Nanobody edits against a DUF3024 domain-containing protein

The starting design is a nanobody (VHH) modelled against a gammaproteobacterial DUF3024 domain-containing protein, lying across its strands and the helix and loops beside them. All structures and outcomes here come from computational prediction of the interface, and none is measured. Numbering runs sequentially along each chain rather than by an antibody scheme.

Target: MSQYTFPVTPQLNAISEFLSEAHARIQQNFTTINPVVGINQQMRASGIPADVITIDCLTSNRRILIILHDSTPDVARYQFGKRDRDPEKAYREIALNALTADQLYQWMGEYFSE

Starting design: QVQLQESGGGLVQPGGSLRLSCAASGRTSRSDAMSWFRQAPGKEREFVAVAISALSLTFYADSVQGRFTVSRDDAKNTVYLQMNSLKPEDTAVYYCAILLSRYFNLRLQYWGQGTQVTVSS

Computed backbone of the complex, before any changes:
Amino acid sequence: MSQYTFPVTPQLNAISEFLSEAHARIQQNFTTINPVVGINQQMRASGIPADVITIDCLTSNRRILIILHDSTPDVARYQFGKRDRDPEKAYREIALNALTADQLYQWMGEYFSE
Amino acid sequence: QVQLQESGGGLVQPGGSLRLSCAASGRTSRSDAMSWFRQAPGKEREFVAVAISALSLTFYADSVQGRFTVSRDDAKNTVYLQMNSLKPEDTAVYYCAILLSRYFNLRLQYWGQGTQVTVSS
């Protein structure tokens, strides 16, 4: 078996489950929003103990960026931005236990419909 | 291509302070992750700190939290590591690294040559 894999942290696992639920609900309730979820572990591959989640709306070119760092396992850091430019504003924080499927659904429905 | 040059290492007594600098040349972005790692003799290289200017974001290893501060001067393409309350366990070669990013599409990582920090009586 020749492919590197990195363990999925409890934080990443929890968010991934909520994202799957939220994504399905978005697809049921919206016809023009088709978010694409990406999990990027290249920071971890580079030795930085963090994972990045991107939620992209290709039609609006908008992106929700979420960063999970091992040293702050009860906090997610996020920003609402665009796919084609660096963020212009500082990150915001949310308690991990508040980043539920409902919260993610609300973020996607509101930000990608603007 | 990006080249990194560390400076500021040296010999210091326990409880002392040092400030490391790492200047980057080449094309960089405020969304790049500029990091410090360290490697003590006989140990694997370990993460110390990271700064991402575009997010005003810094992270630290638990072992240095509260004692070390990472910062960036984007005008000079330089990352700093202020190390306070140094302990013998902090003795290591400190490496600067940059993980290039464009719109958070992470690309390539580059390393500096390292600078020695020795904390000893």

Binder F37, F47 and V50 cover the target's G47–P49 loop. In CDR2, L55, L57 and F59 lie against target L65, I67, H69, R77, P87 and Y91. CDR1 serines S29 and S31 hydrogen-bond to target D86. CDR3 stretches from the target's Q42, M43 and S46 to its D84–P87 loop. Each round edits the working design, the best so far, and is compared with it.

Round 1. F104V leaves predicted binding essentially unchanged. Valine touches target L65 and P87 just as phenylalanine does, so a smaller hydrophobic side chain seems adequate at this CDR3 position. The edit is not kept.

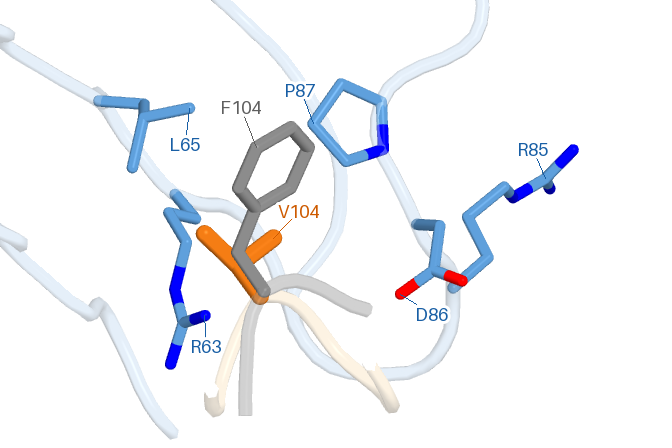
F104V near target L65 and P87, with the old side chain gray, the new one orange and target residues blue. Only one of the repeated predictions is pictured each time, with dashes for its possible hydrogen bonds; a bond that most other predictions lack is treated as absent in the text.

Round 2. S35M is predicted to weaken binding greatly. This CDR1 serine only grazes target I48, and with methionine the nanobody has no reliable placement. The likely cause is too little room for a long side chain. S35 stays.

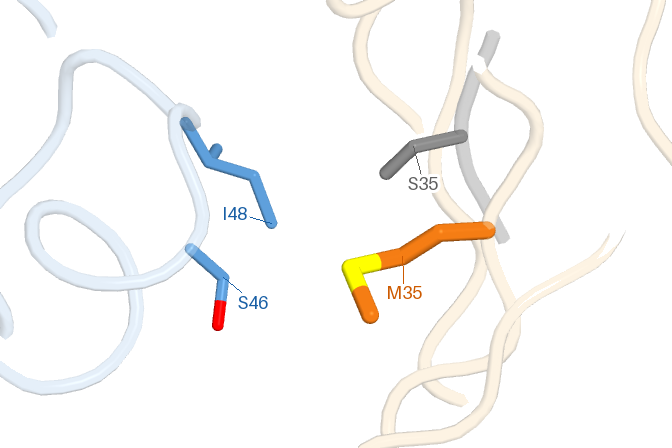
S35M with target S46 and I48.

Round 3. With L99I, R107G and Q109N in CDR3, predicted affinity increases. Leucine touches target M43 alone, whereas I99 also reaches Q42 and S46. The arginine scarcely meets target Q42, but G107 hydrogen-bonds to it through the backbone. N109 retains a hydrogen bond to target S46 while shedding glutamine's other contacts. CDR3 may fit the helix better, though no single edit can be credited. All three enter the working design.

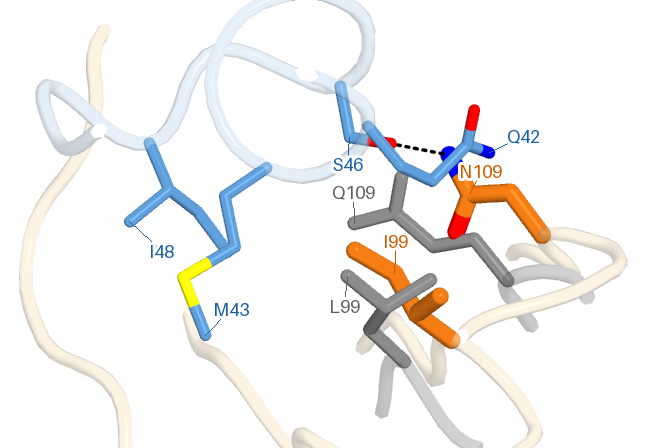
L99I and Q109N with target Q42, M43 and S46.

Round 4. S35R with Y103D is expected to hurt badly. The serine's light touch on target I48 and the tyrosine's packing on target D84 and R85 give way to a complex that cannot be placed with confidence. Arginine may crowd position 35, and aspartate brings negative charge toward an acidic loop. Both are dropped.

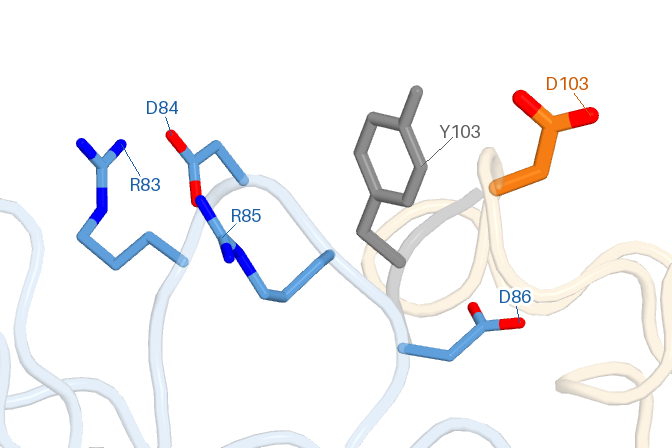
Y103D, with the variant laid onto the earlier design's pose, near target D84, R85 and D86.

Round 5. A33V in CDR1 is predicted to strengthen binding. Alanine hardly reaches target M43, while valine rests against it, plausibly filling a small hydrophobic gap. Binder S35 also settles onto target I48, and the F104 backbone bonds to target R63, although I52 and I99 each lose a helix contact. V33 is carried forward.

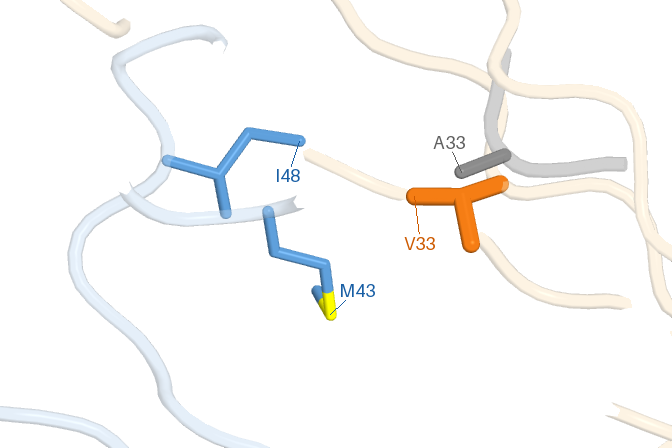
A33V with target M43 and I48.

Round 6. After G107S, predicted binding is about the same. Serine makes the same backbone hydrogen bond to target Q42 as glycine, an interaction that needs no side chain. The bond from binder F104 to target R63 disappears at no evident cost. G107 stays.

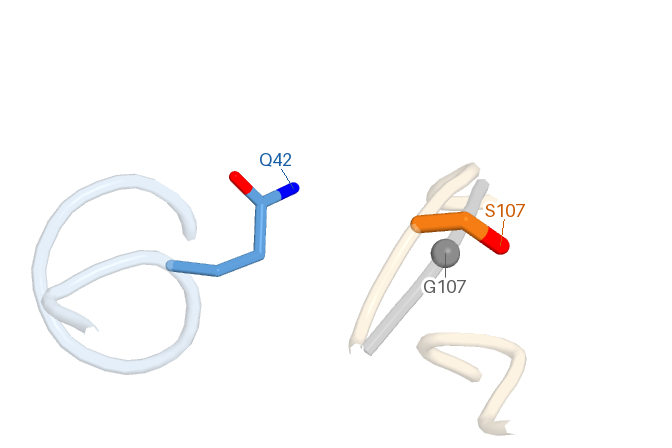
G107S with target Q42.

Round 7. With Y103R, N105D and L106P, predicted binding is reduced. R103 preserves much of the tyrosine's contact with the target's R83–R85 stretch, and D105 is as peripheral as the asparagine. Leucine lies against target N40 and Q42, which proline only brushes. That loss, or proline's constraint on the CDR3 backbone, may contribute. None is kept.

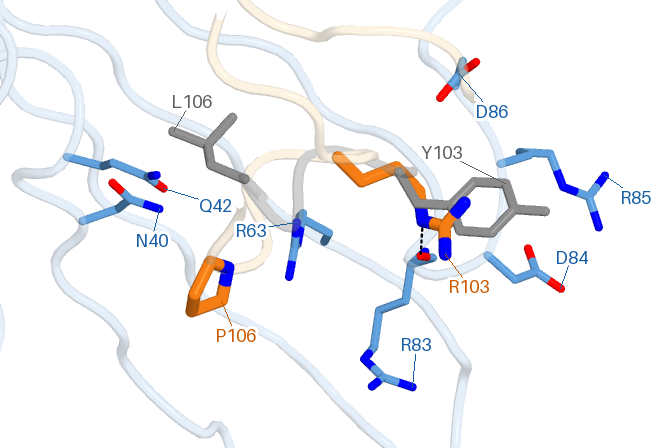
Y103R and L106P with target N40, Q42, R63 and R83–D86.

Round 8. The variant with S35M and N105Y is predicted to bind far more weakly. Before the edits, S35 sits against target I48 and N105 skims target R63; afterward no dependable pose emerges. S35M does similar damage alone, so little can be learned about the tyrosine. Both are discarded.

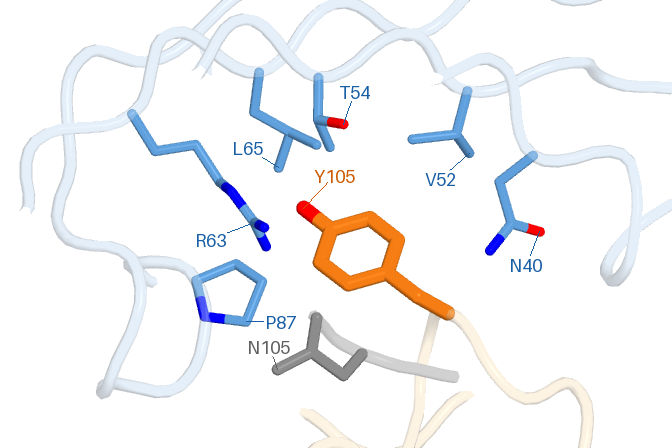
N105Y with target N40, V52, R63 and L65.

Round 9. F59L with I99L makes no real difference to predicted affinity. In CDR2, L59 keeps the ring's contacts with target H69 and R77 but not I67. L99 meets target Q42 and M43 as isoleucine does. Both positions appear to tolerate a similar hydrophobic residue, and the working design stays as it is.

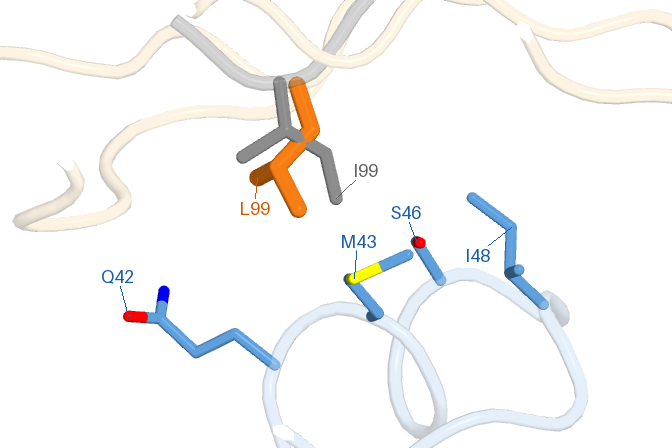
I99L with target Q42 and M43.

Round 10. With S31M and N105V, predicted affinity decreases. Methionine trades the serine's hydrogen bond to target D86 for packing on target P87, and valine loses the asparagine's faint contact with target R63. Binder F104 also loses both R63 and P87 on the target. Greasy side chains may suit these charged neighbours poorly. Neither edit is kept.

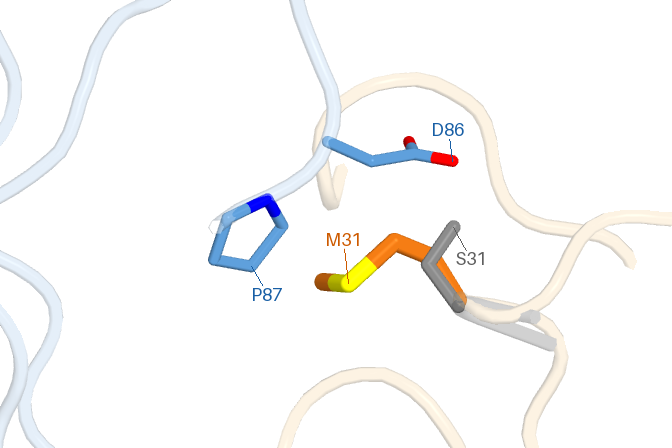
S31M with target D86 and P87.

Round 11. N105D, L106P and G107R are together expected to hurt severely. None of the new residues holds a steady target contact, so the packing of L106 on target N40 and Q42 and the backbone bond from G107 to Q42 are gone. This stretch of CDR3 seems to lift away from the target. The edits are dropped.

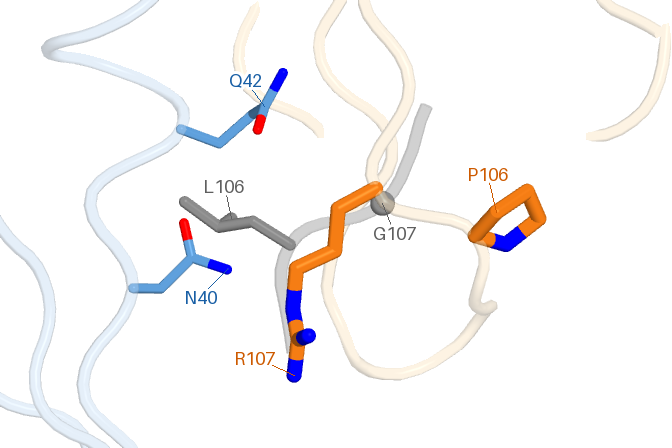
L106P and G107R, with the old binder laid onto the new pose, near target N40 and Q42.

Round 12. With R30H and S31T in CDR1, predicted binding is improved. H30 is only marginally in touch with target D86, much like the arginine, and T31 loses the serine's hydrogen bond to it. These contacts do not explain the gain. A shift in seating might: binder I52, L55 and L57 pick up target M43, I67 and R77, respectively, while some other contacts lapse. Both edits join the working design.

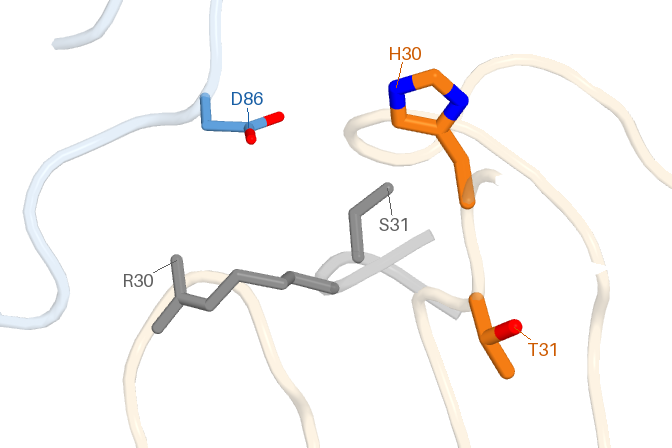
R30H and S31T, with the old binder laid onto the new pose, near target D86.

Round 13. Y103F with L108D is expected to help. By now the tyrosine lies among target R63, L65 and P87 and hydrogen-bonds to target Q79. Phenylalanine, lacking the hydroxyl, lies along target D84, R85 and D86 instead. D108 gives up leucine's slight contact with target Q42. The ring may fit better along the loop, but the two effects cannot be separated. Both are carried forward.

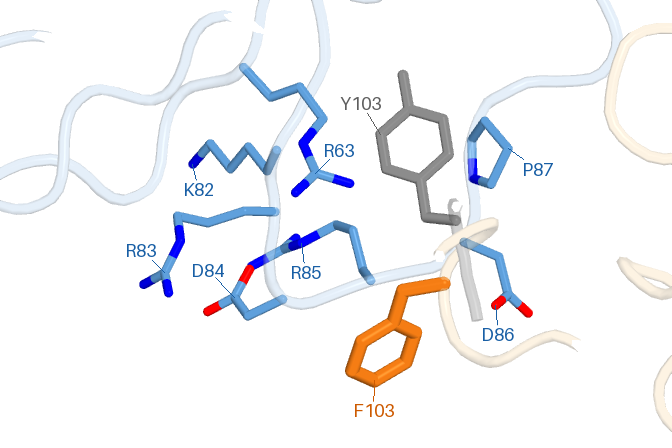
Y103F with target R63 and D84–P87.

Round 14. L106W is predicted to weaken binding sharply. Leucine nestles against target Q42 and M43, with a backbone bond to N40. Tryptophan still engages N40 and Q42 but loses M43, and binder F104 comes off target V52 and I67. The bulky ring probably displaces CDR3 from these hydrophobic contacts. L106 stays.

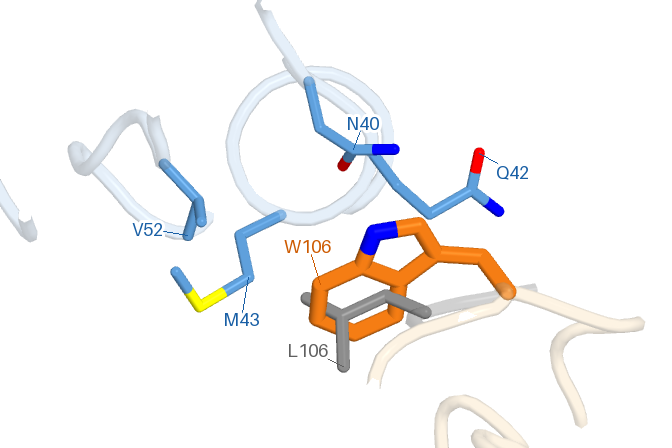
L106W with target N40, Q42, M43 and V52.

Round 15. T31D with S56P is expected to hurt. T31 now rests on target D86, and aspartate puts a like charge next to it, probably causing repulsion. In CDR2, proline loses the serine's glancing contacts with target K89 and Y91. Binder L55 leaves target L65 and P87, and the salt bridge from binder D74 to target K89 breaks. Neither edit is kept.

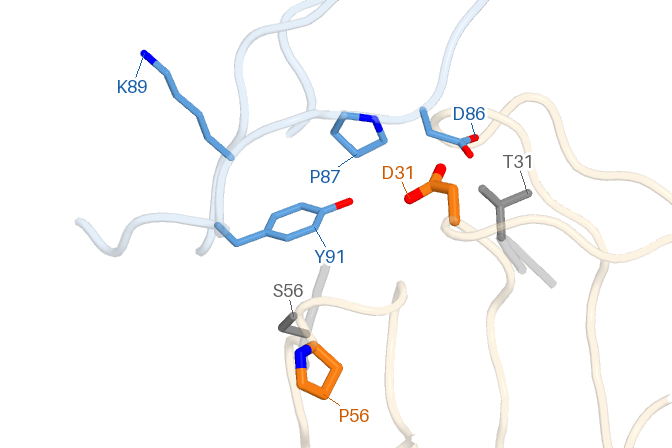
T31D and S56P with target D86, P87, K89 and Y91.

Round 16. With S35I and A54T, predicted binding is greatly reduced. Isoleucine touches target I48 as serine does, but binder F37 loses that contact, which again suggests crowding. In CDR2, T54 turns alanine's loose approach into packing on target P87 and a backbone bond to target K89. Despite those added contacts the pair fares poorly, and both are dropped.

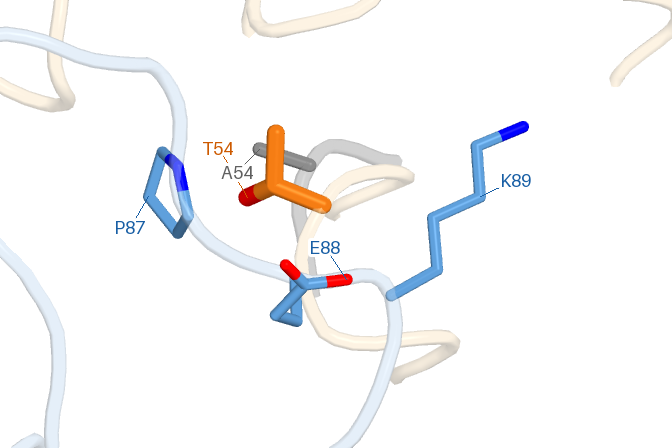
A54T with target P87, E88 and K89.

The best design overall comes from round 13 and carries R30H, S31T, A33V, L99I, Y103F, R107G, L108D and Q109N. It is predicted to bind far more tightly than the start, with a confidently modelled interface.

Final design: QVQLQESGGGLVQPGGSLRLSCAASGRTSHTDVMSWFRQAPGKEREFVAVAISALSLTFYADSVQGRFTVSRDDAKNTVYLQMNSLKPEDTAVYYCAIILSRFFNLGDNYWGQGTQVTVSS

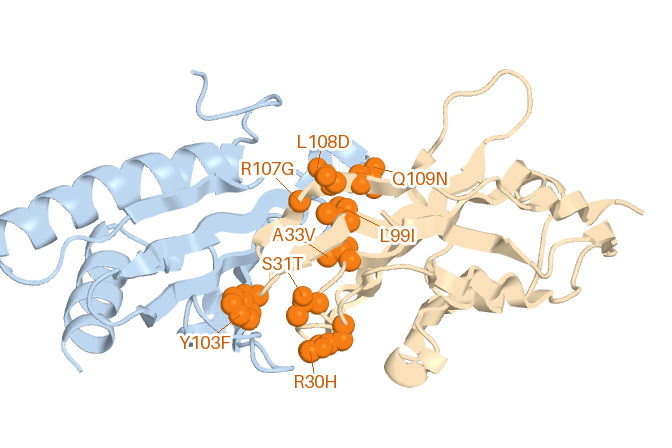
The whole final complex, with the target pale blue, the binder pale orange and side chains that differ from the start as orange spheres.

The predictions favor close hydrophobic cover of two target regions. Around target M43 and I48, binder V33, I52, I99 and L106 meet the methionine, while F37, F47 and V50 surround the isoleucine. Valine at 33 is the one gain isolated to a single edit. On the target's strands and adjoining loop, binder L55 and F104 cover L65, I67 and P87, with L57 and F59 extending to R77. Smaller hydrophobic residues appear tolerated at binder positions 59 and 104.

At the polar rim, the predictions favor uncharged polar residues such as H30 and T31 beside target D86, with a ring at 103 along the same loop. Binder N105 bonds to target R63, and binder D74 pairs with target K89. Glycine or serine serves at 107.

The predictions also favor keeping serine at binder position 35 and leucine at 106. Every variant with a larger residue at 35 fares much worse, as does tryptophan at 106. Proline at 106 and aspartate near the target's D84–D86 stretch also look best avoided, though these appear only alongside other edits.